The starting design was a 118-residue nanobody that lay against a largely helical face of its target, a YdcH family protein from Nitrospirota, using framework residues as well as its three CDR loops. Every structure and binding effect described here was computed, and none was measured.

Target sequence: MEREDRVIEMLRQKNWQFRHLEKLHGQLDQSLQEMTRRRVLTPQEEIQKKEFQKKKLAAKDEMTTMIRHFQMGEGADLKSARSNPPLSARGH

Starting nanobody, numbered sequentially along the chain: QVQLQESGGGLVQAGGSLRLSCAASAALSDLNVMGWYRQAPGKERAAAAAADSDGDSYAADSVKGRFTISRDNAKNTVYLQMNSLKPEDTAVYYCAAMSLESISGSYWGQGTQVTVSS

Structure prediction before any mutation:
Amino acid sequence: MEREDRVIEMLRQKNWQFRHLEKLHGQLDQSLQEMTRRRVLTPQEEIQKKEFQKKKLAAKDEMTTMIRHFQMGEGADLKSARSNPPLSARGH
Amino acid sequence: QVQLQESGGGLVQAGGSLRLSCAASAALSDLNVMGWYRQAPGKERAAAAAADSDGDSYAADSVKGRFTISRDNAKNTVYLQMNSLKPEDTAVYYCAAMSLESISGSYWGQGTQVTVSS
């Protein structure tokens, strides 16, 4: 088993935000595959497709960041978990 | 931006119960996942339990069957019911949330101390 696969399994166990991102990424991917099967999309559907593509990429980018940080500092680099009640999250 | 405020921590004897609250400044429907992490002395912060807007939930193996998450949408509050507490549950508990609109960021509370004496 590759080292990255072990990190992913550990993140699934330690970081529920990572598990949520995995679920979201899969749901968006499934929706985009269904849209790709369609011959013609309405303008509203084209906008939705672009939004799904953006969200899918963002979820993948965040998971990649979590994996990289976890590898560097084993168990310490859960971006969401390390973001101590982010001062900005106390926002207005 | 979403503010999260925890309450309900404290000192309790082993075998006892506590209920933590996390009040959000936004409607819970805007937060796709909320839950708790905990950080015991000398340990890294780790997931305790969470629930998402689809009704799926997560609980770490160490707390399965003892911790239950519930939501009160009218109060914009998520609860963590902690039963059969053990000294190893002693930690600072942090509420956290993630929204659909801010995937790359998350919201965090300040933390509440839970101490379980033997």

The target's Trp16 sat among the binder's Val33, Tyr37, Ala47, Ala50, Tyr58 and Ala96 and hydrogen bonded to the backbone of binder Trp36. The binder's Tyr37 also hydrogen bonded to target Asn15 and Gln17. In CDR1, Asn32 and Val33 met target His20, while CDR2's Asp52, Asp54 and Asp56 formed salt bridges with target Lys23. CDR3 reached target Gln17, Leu21 and Ala58. Each candidate carried one mutation in the binder and was compared with the working design, the best obtained up to that point.

The first candidate changed Asp56 to Pro, replacing a CDR2 partner of target Lys23. Introduced into this binder, the mutation was a predicted setback for binding and was dropped. The complex could not be modelled reliably, but proline removes the charge and restricts the backbone, and either may have mattered.

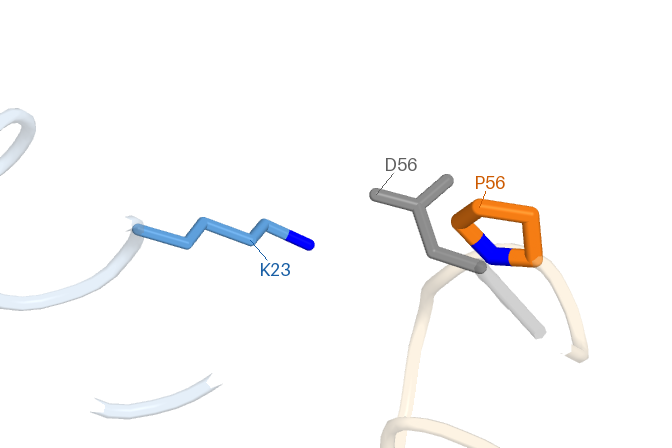
Asp56 to Pro, laid onto the earlier pose near target Lys23, with the old side chain gray, the new one orange and target residues blue. Dashes in these pictures mark polar contacts in a single prediction; the text follows the consensus of the predictions, so the two can differ.

Gly105 to Arg altered a CDR3 position with no steady hold on the target. Predicted binding moved upward, and this candidate became the working design. The binder shifted its pose, yet the arginine found no lasting partner either, so direct contacts did not explain the gain.

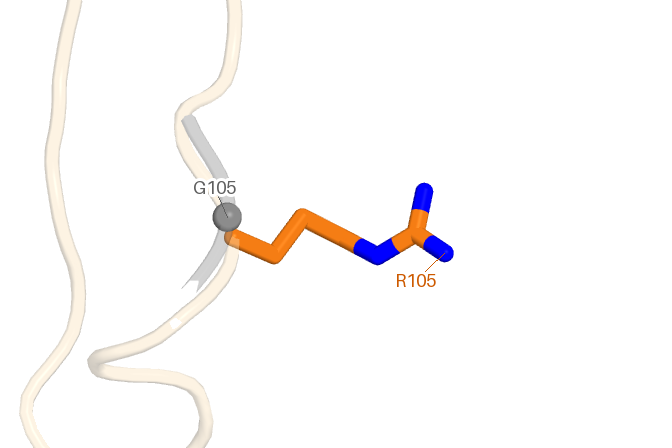
Gly105 to Arg, with no target residue near enough to draw.

Tyr58 to Trp enlarged a CDR2 ring that rested on target Trp16 and Arg19. Against the working design, the variant lost on predicted affinity. Tryptophan touched the same residues in a shifted pose, which suggested that the larger ring was accommodated at some cost to the overall fit.

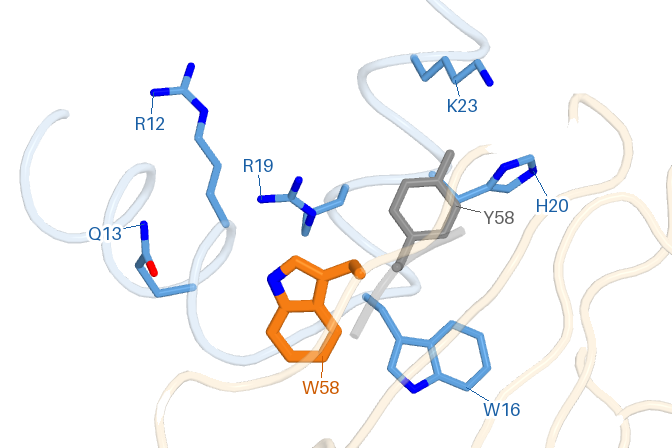
Tyr58 to Trp, with target residues including Trp16, Arg19 and His20.

Asp52 to Met replaced another CDR2 residue salt-bridged to target Lys23. The mutation was a large setback for computed binding. No dependable pose emerged, although an uncharged methionine could not have preserved the ionic pairing.

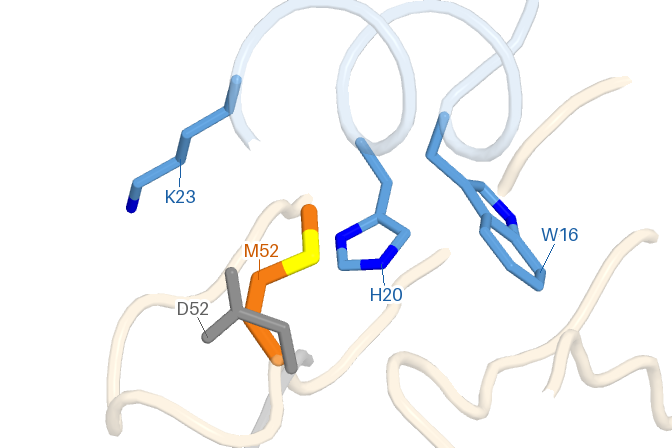
Asp52 to Met, with target Trp16, His20 and Lys23.

Asp52 to Gly removed that same partner of target Lys23 and left no side chain. Predicted binding went sharply downward, again without a trustworthy structure. Since a longer residue and a minimal one both fared badly, the missing carboxylate was a likelier cause than size.

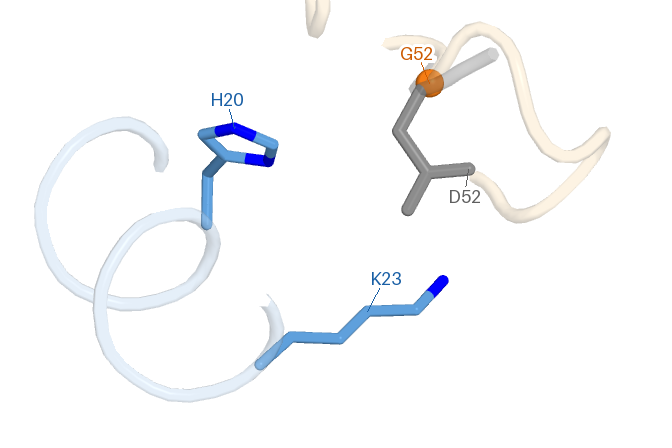
Asp52 to Gly, with target His20 and Lys23.

Ser104 to Val changed a CDR3 residue that only grazed target Glu62. The variant won on modelled affinity and became the working design, retaining Arg105. Valine packed against target Leu21 and Glu62, and the pose shifted. Binder Met98 gained contact with target His20, while binder Asp54 lost its packing against target Lys23 and binder Ile103 left target Leu24 and Lys55. A branched nonpolar group probably suited the leucine and the hydrocarbon stem of the glutamate better than a hydroxyl had.

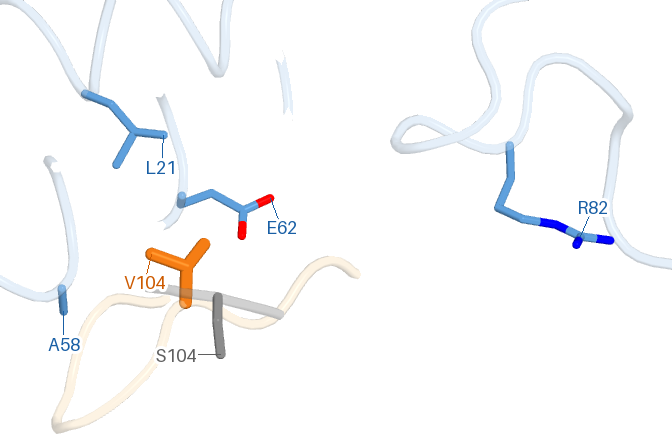
Ser104 to Val, with target Leu21, Ala58, Glu62 and Arg82.

Ala50 to Tyr put a ring in CDR2 where a methyl group had touched target Trp16. In this binder, it was a severe predicted setback. The tyrosine still touched Trp16 and hydrogen bonded to target Arg19, but binder Tyr58 lost its contact with the tryptophan. The added bulk seemed to displace a useful neighbour, a loss the new bond did not repay.

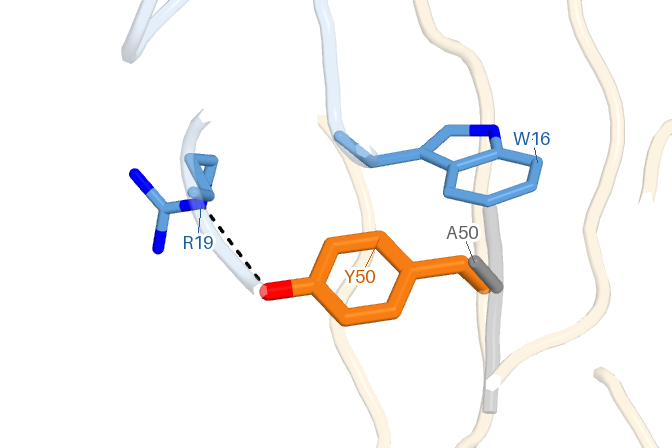
Ala50 to Tyr, with target Trp16 and Arg19.

Ala96 to Trp enlarged another small neighbour of target Trp16, at the base of CDR3. The direction of computed binding was steeply downward. The binder could not be placed with confidence, so crowding of the target's tryptophan was only a plausible explanation.

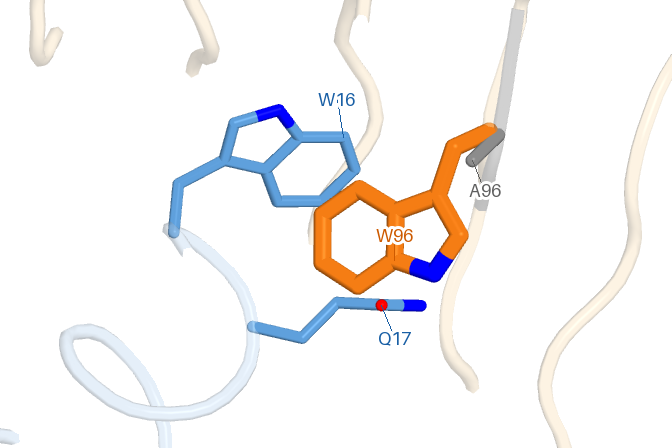
Ala96 to Trp, laid onto the earlier pose, with target Trp16 and Gln17.

Ala96 to Tyr offered a smaller ring in place of the same methyl contact with target Trp16. This variant lost heavily to the working design on predicted affinity. The tyrosine lay against target Gln17 instead, and hydrogen bonds from binder Trp36, Tyr37 and Ser106 to target Trp16, Asn15 and Gln17, respectively, disappeared. Binder Arg45 reached target Pro85, but binder Glu101 came near the like charge of target Glu51. The ring had apparently unseated the centre of the interface.

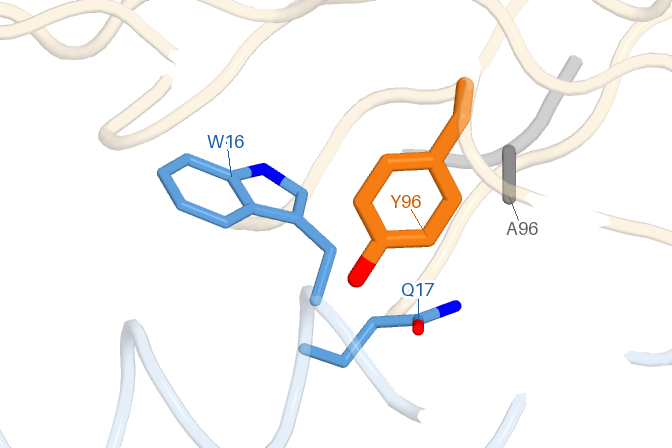
Ala96 to Tyr, with target Trp16 and Gln17.

Leu100 to Val shortened a CDR3 side chain that touched target Leu24, Lys55 and Ala58. The mutation was a predicted improvement for binding and joined Arg105 and Val104 in the working design. Valine kept only the Leu24 contact, but binder Val104 now reached target Ala58, and binder Trp108 hydrogen bonded to the backbone of target Ser83. The shorter residue may have let its neighbours settle more favorably.

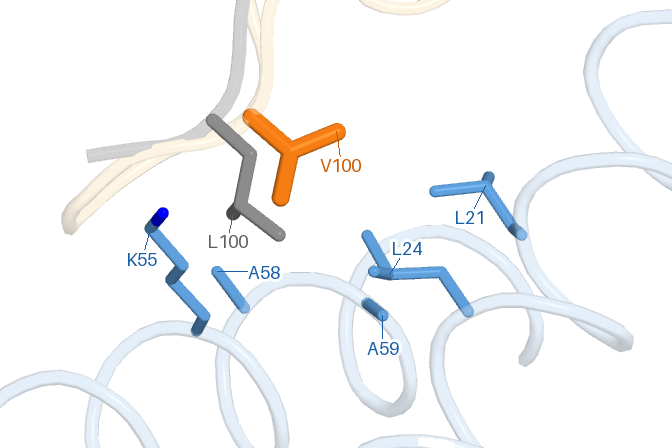
Leu100 to Val, with target Leu21, Leu24, Lys55, Ala58 and Ala59.

Gly35 to Ala added a methyl group at a CDR1 position that just brushed target Trp16. Modelled binding fell a long way, and no reliable pose was found. The glycine probably served by leaving room for the tryptophan, a role that its light contact would have understated.

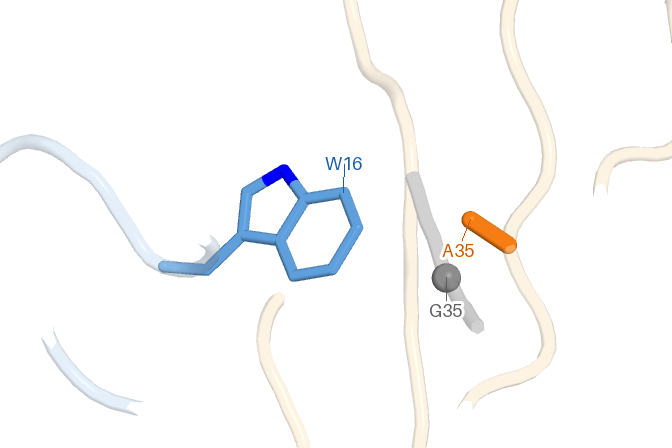
Gly35 to Ala, with target Trp16.

Asp56 to Ile returned to the CDR2 salt bridge with target Lys23. Against the working design, the variant lost on computed affinity. Isoleucine made no lasting contact. Binder Tyr58 gained target Gln13, but binder Ala47 left target Trp16, and binder Tyr37 and Trp108 lost hydrogen bonds to the target backbone. Together with the proline result, this pointed to the lost charge as the common cause.

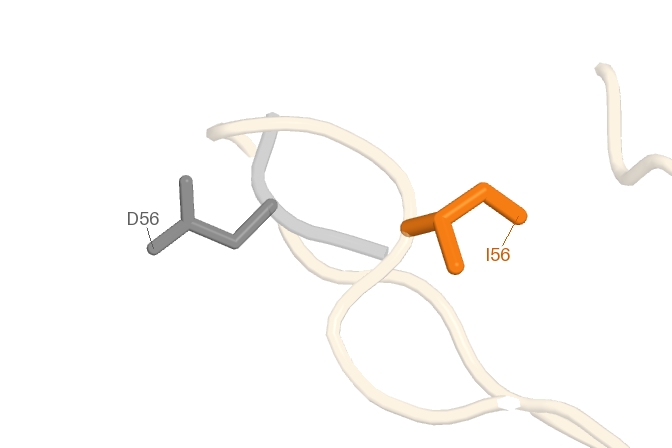
Asp56 to Ile, with the old binder laid onto the new pose and no target residue near enough to draw.

Ser102 to Asp placed a charge at a CDR3 position that skimmed target Lys54 and Ala58. It proved a setback for predicted binding. The aspartate found no steady partner despite the nearby lysine. Binder Glu44 gained a salt bridge with target Lys14, while binder Trp108 lost its bond to target Ser83. An unpaired charge near the interface may have been a burden.

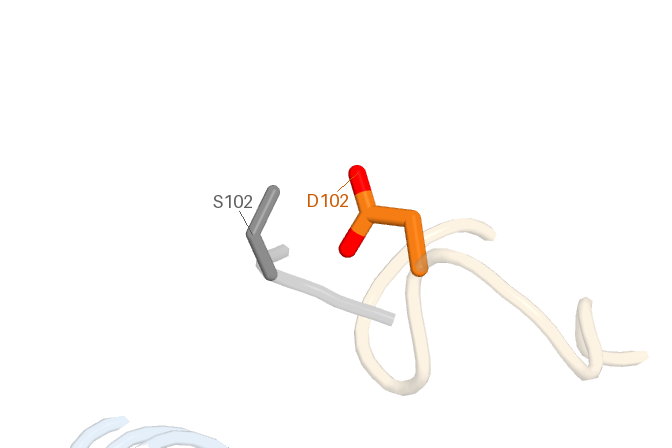
Ser102 to Asp, with the old binder laid onto the new pose and no target residue within drawing range.

Ala97 to Ile enlarged a CDR3 residue in glancing contact with target Trp16 and Gln17. Predicted binding showed no clear movement, and the alanine was kept. Isoleucine did not engage the target steadily. Binder Leu31 gained target Leu24 and Lys55, and binder Glu44 paired with target Lys14, whereas binder Asn32 left target His20 and binder Ala47 left target Lys14. These changes may have roughly cancelled.

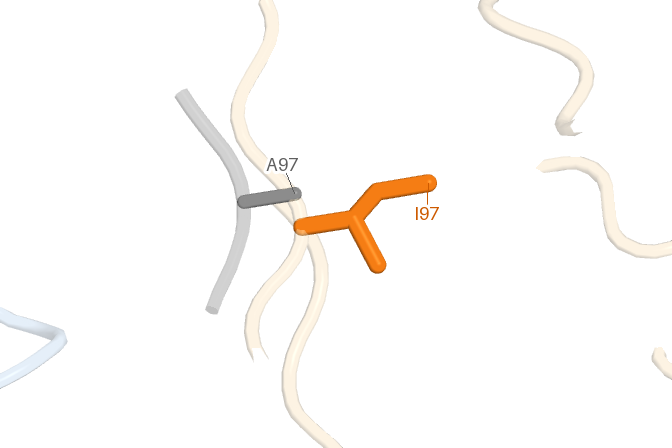
Ala97 to Ile, with no target residue close enough to show.

Ala96 to Phe substituted a purely hydrocarbon ring for the methyl beside target Trp16. The variant lost by a wide margin on modelled affinity. Like tyrosine, phenylalanine rested on target Gln17. Binder Val33 and Trp36 lost their holds on target Trp16 and binder Tyr37 its bond to target Asn15, although binder Asp52 gained a hydrogen bond to target His20. With all three aromatic residues faring so poorly here, bulk was the likely fault.

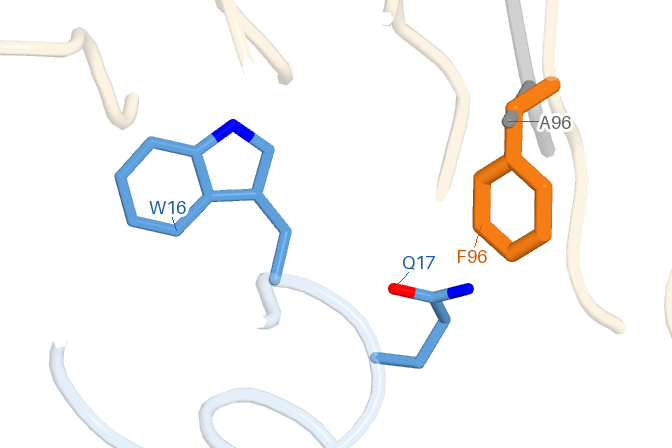
Ala96 to Phe, with target Trp16 and Gln17.

Val100 to Asn put a polar amide where CDR3 had packed against target Leu24. Introduced into the working design, it set predicted binding back. Asparagine only brushed target Lys55. Binder Ile103 took up target Leu24 and Lys55 and binder Asp54 bonded to target Gln27, but binder Asp52 and Met98 lost their packing against target His20. The earlier benefit of valine therefore seemed to depend on nonpolar character as well as compactness.

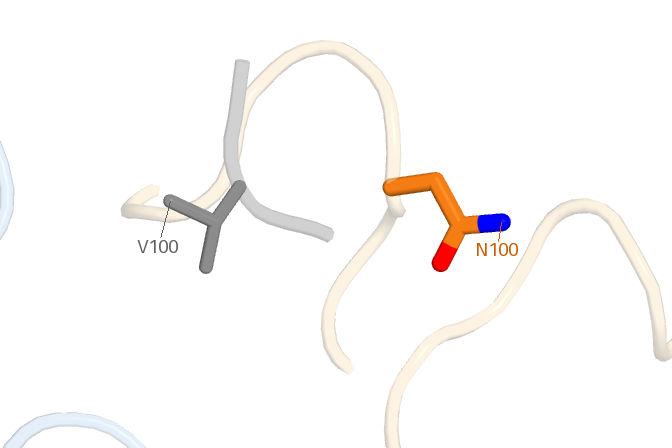
Val100 to Asn, with the old binder laid onto the new pose and no target residue close enough to show.

Asn32 to Ile changed a CDR1 residue lying against target His20. Computed binding moved downward. Isoleucine kept that contact, and binder Asp52, Asp54 and Val100 gained interactions with target His20, Gln27 and Lys55, respectively. However, binder Ala47 lost its backbone hydrogen bond to target Lys14 and its packing against target Lys14 and Trp16. Loosening this framework edge may have outweighed the gains.

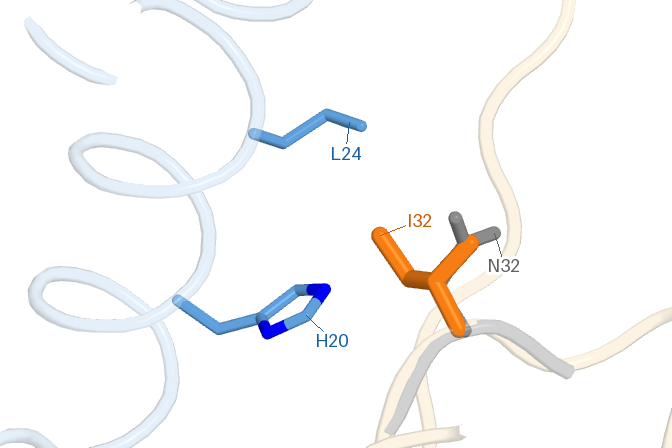
Asn32 to Ile, with target His20 and Leu24.

The best design overall combined Gly105 to Arg, Ser104 to Val and Leu100 to Val, all in CDR3. It was predicted to bind far better than the starting nanobody, and its interface was modelled with confidence.

Final sequence: QVQLQESGGGLVQAGGSLRLSCAASAALSDLNVMGWYRQAPGKERAAAAAADSDGDSYAADSVKGRFTISRDNAKNTVYLQMNSLKPEDTAVYYCAAMSVESIVRSYWGQGTQVTVSS

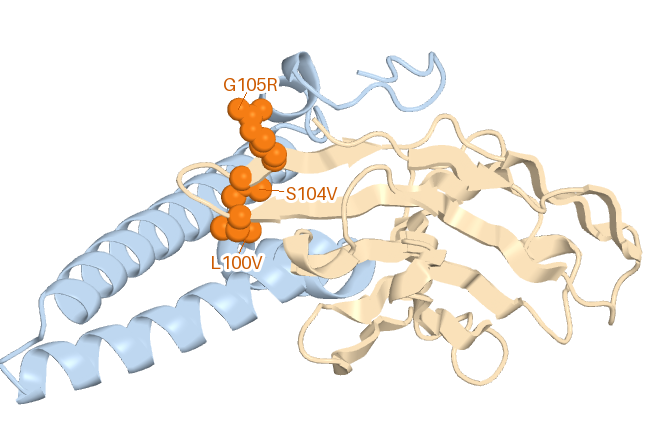
The whole final complex, with the target pale blue, the binder pale orange and the side chains that differ from the start as orange spheres.

Above all, the predictions favored a binder that left room for target Trp16. That meant small residues at binder Gly35, Ala50 and Ala96, tyrosine rather than tryptophan at binder position 58, and undisturbed hydrogen bonds from framework Trp36, Tyr37 and Ala47. They also favored acidic side chains facing target Lys23, at binder Asp52 especially and at Asp56; binder Asp54 shared that pairing but was never varied. Beside target His20, binder Asn32 was preferred to isoleucine.

In CDR3, the predictions favored compact nonpolar side chains, with valine at position 100 against target Leu24 and at position 104 against target Ala58 and Glu62. Arginine at binder position 105 helped for reasons the contacts did not reveal. The changes to avoid, by these predictions, were added bulk around the target's tryptophan, removal of the tested CDR2 carboxylates, an amide at binder position 100 and an unpartnered acid at binder position 102.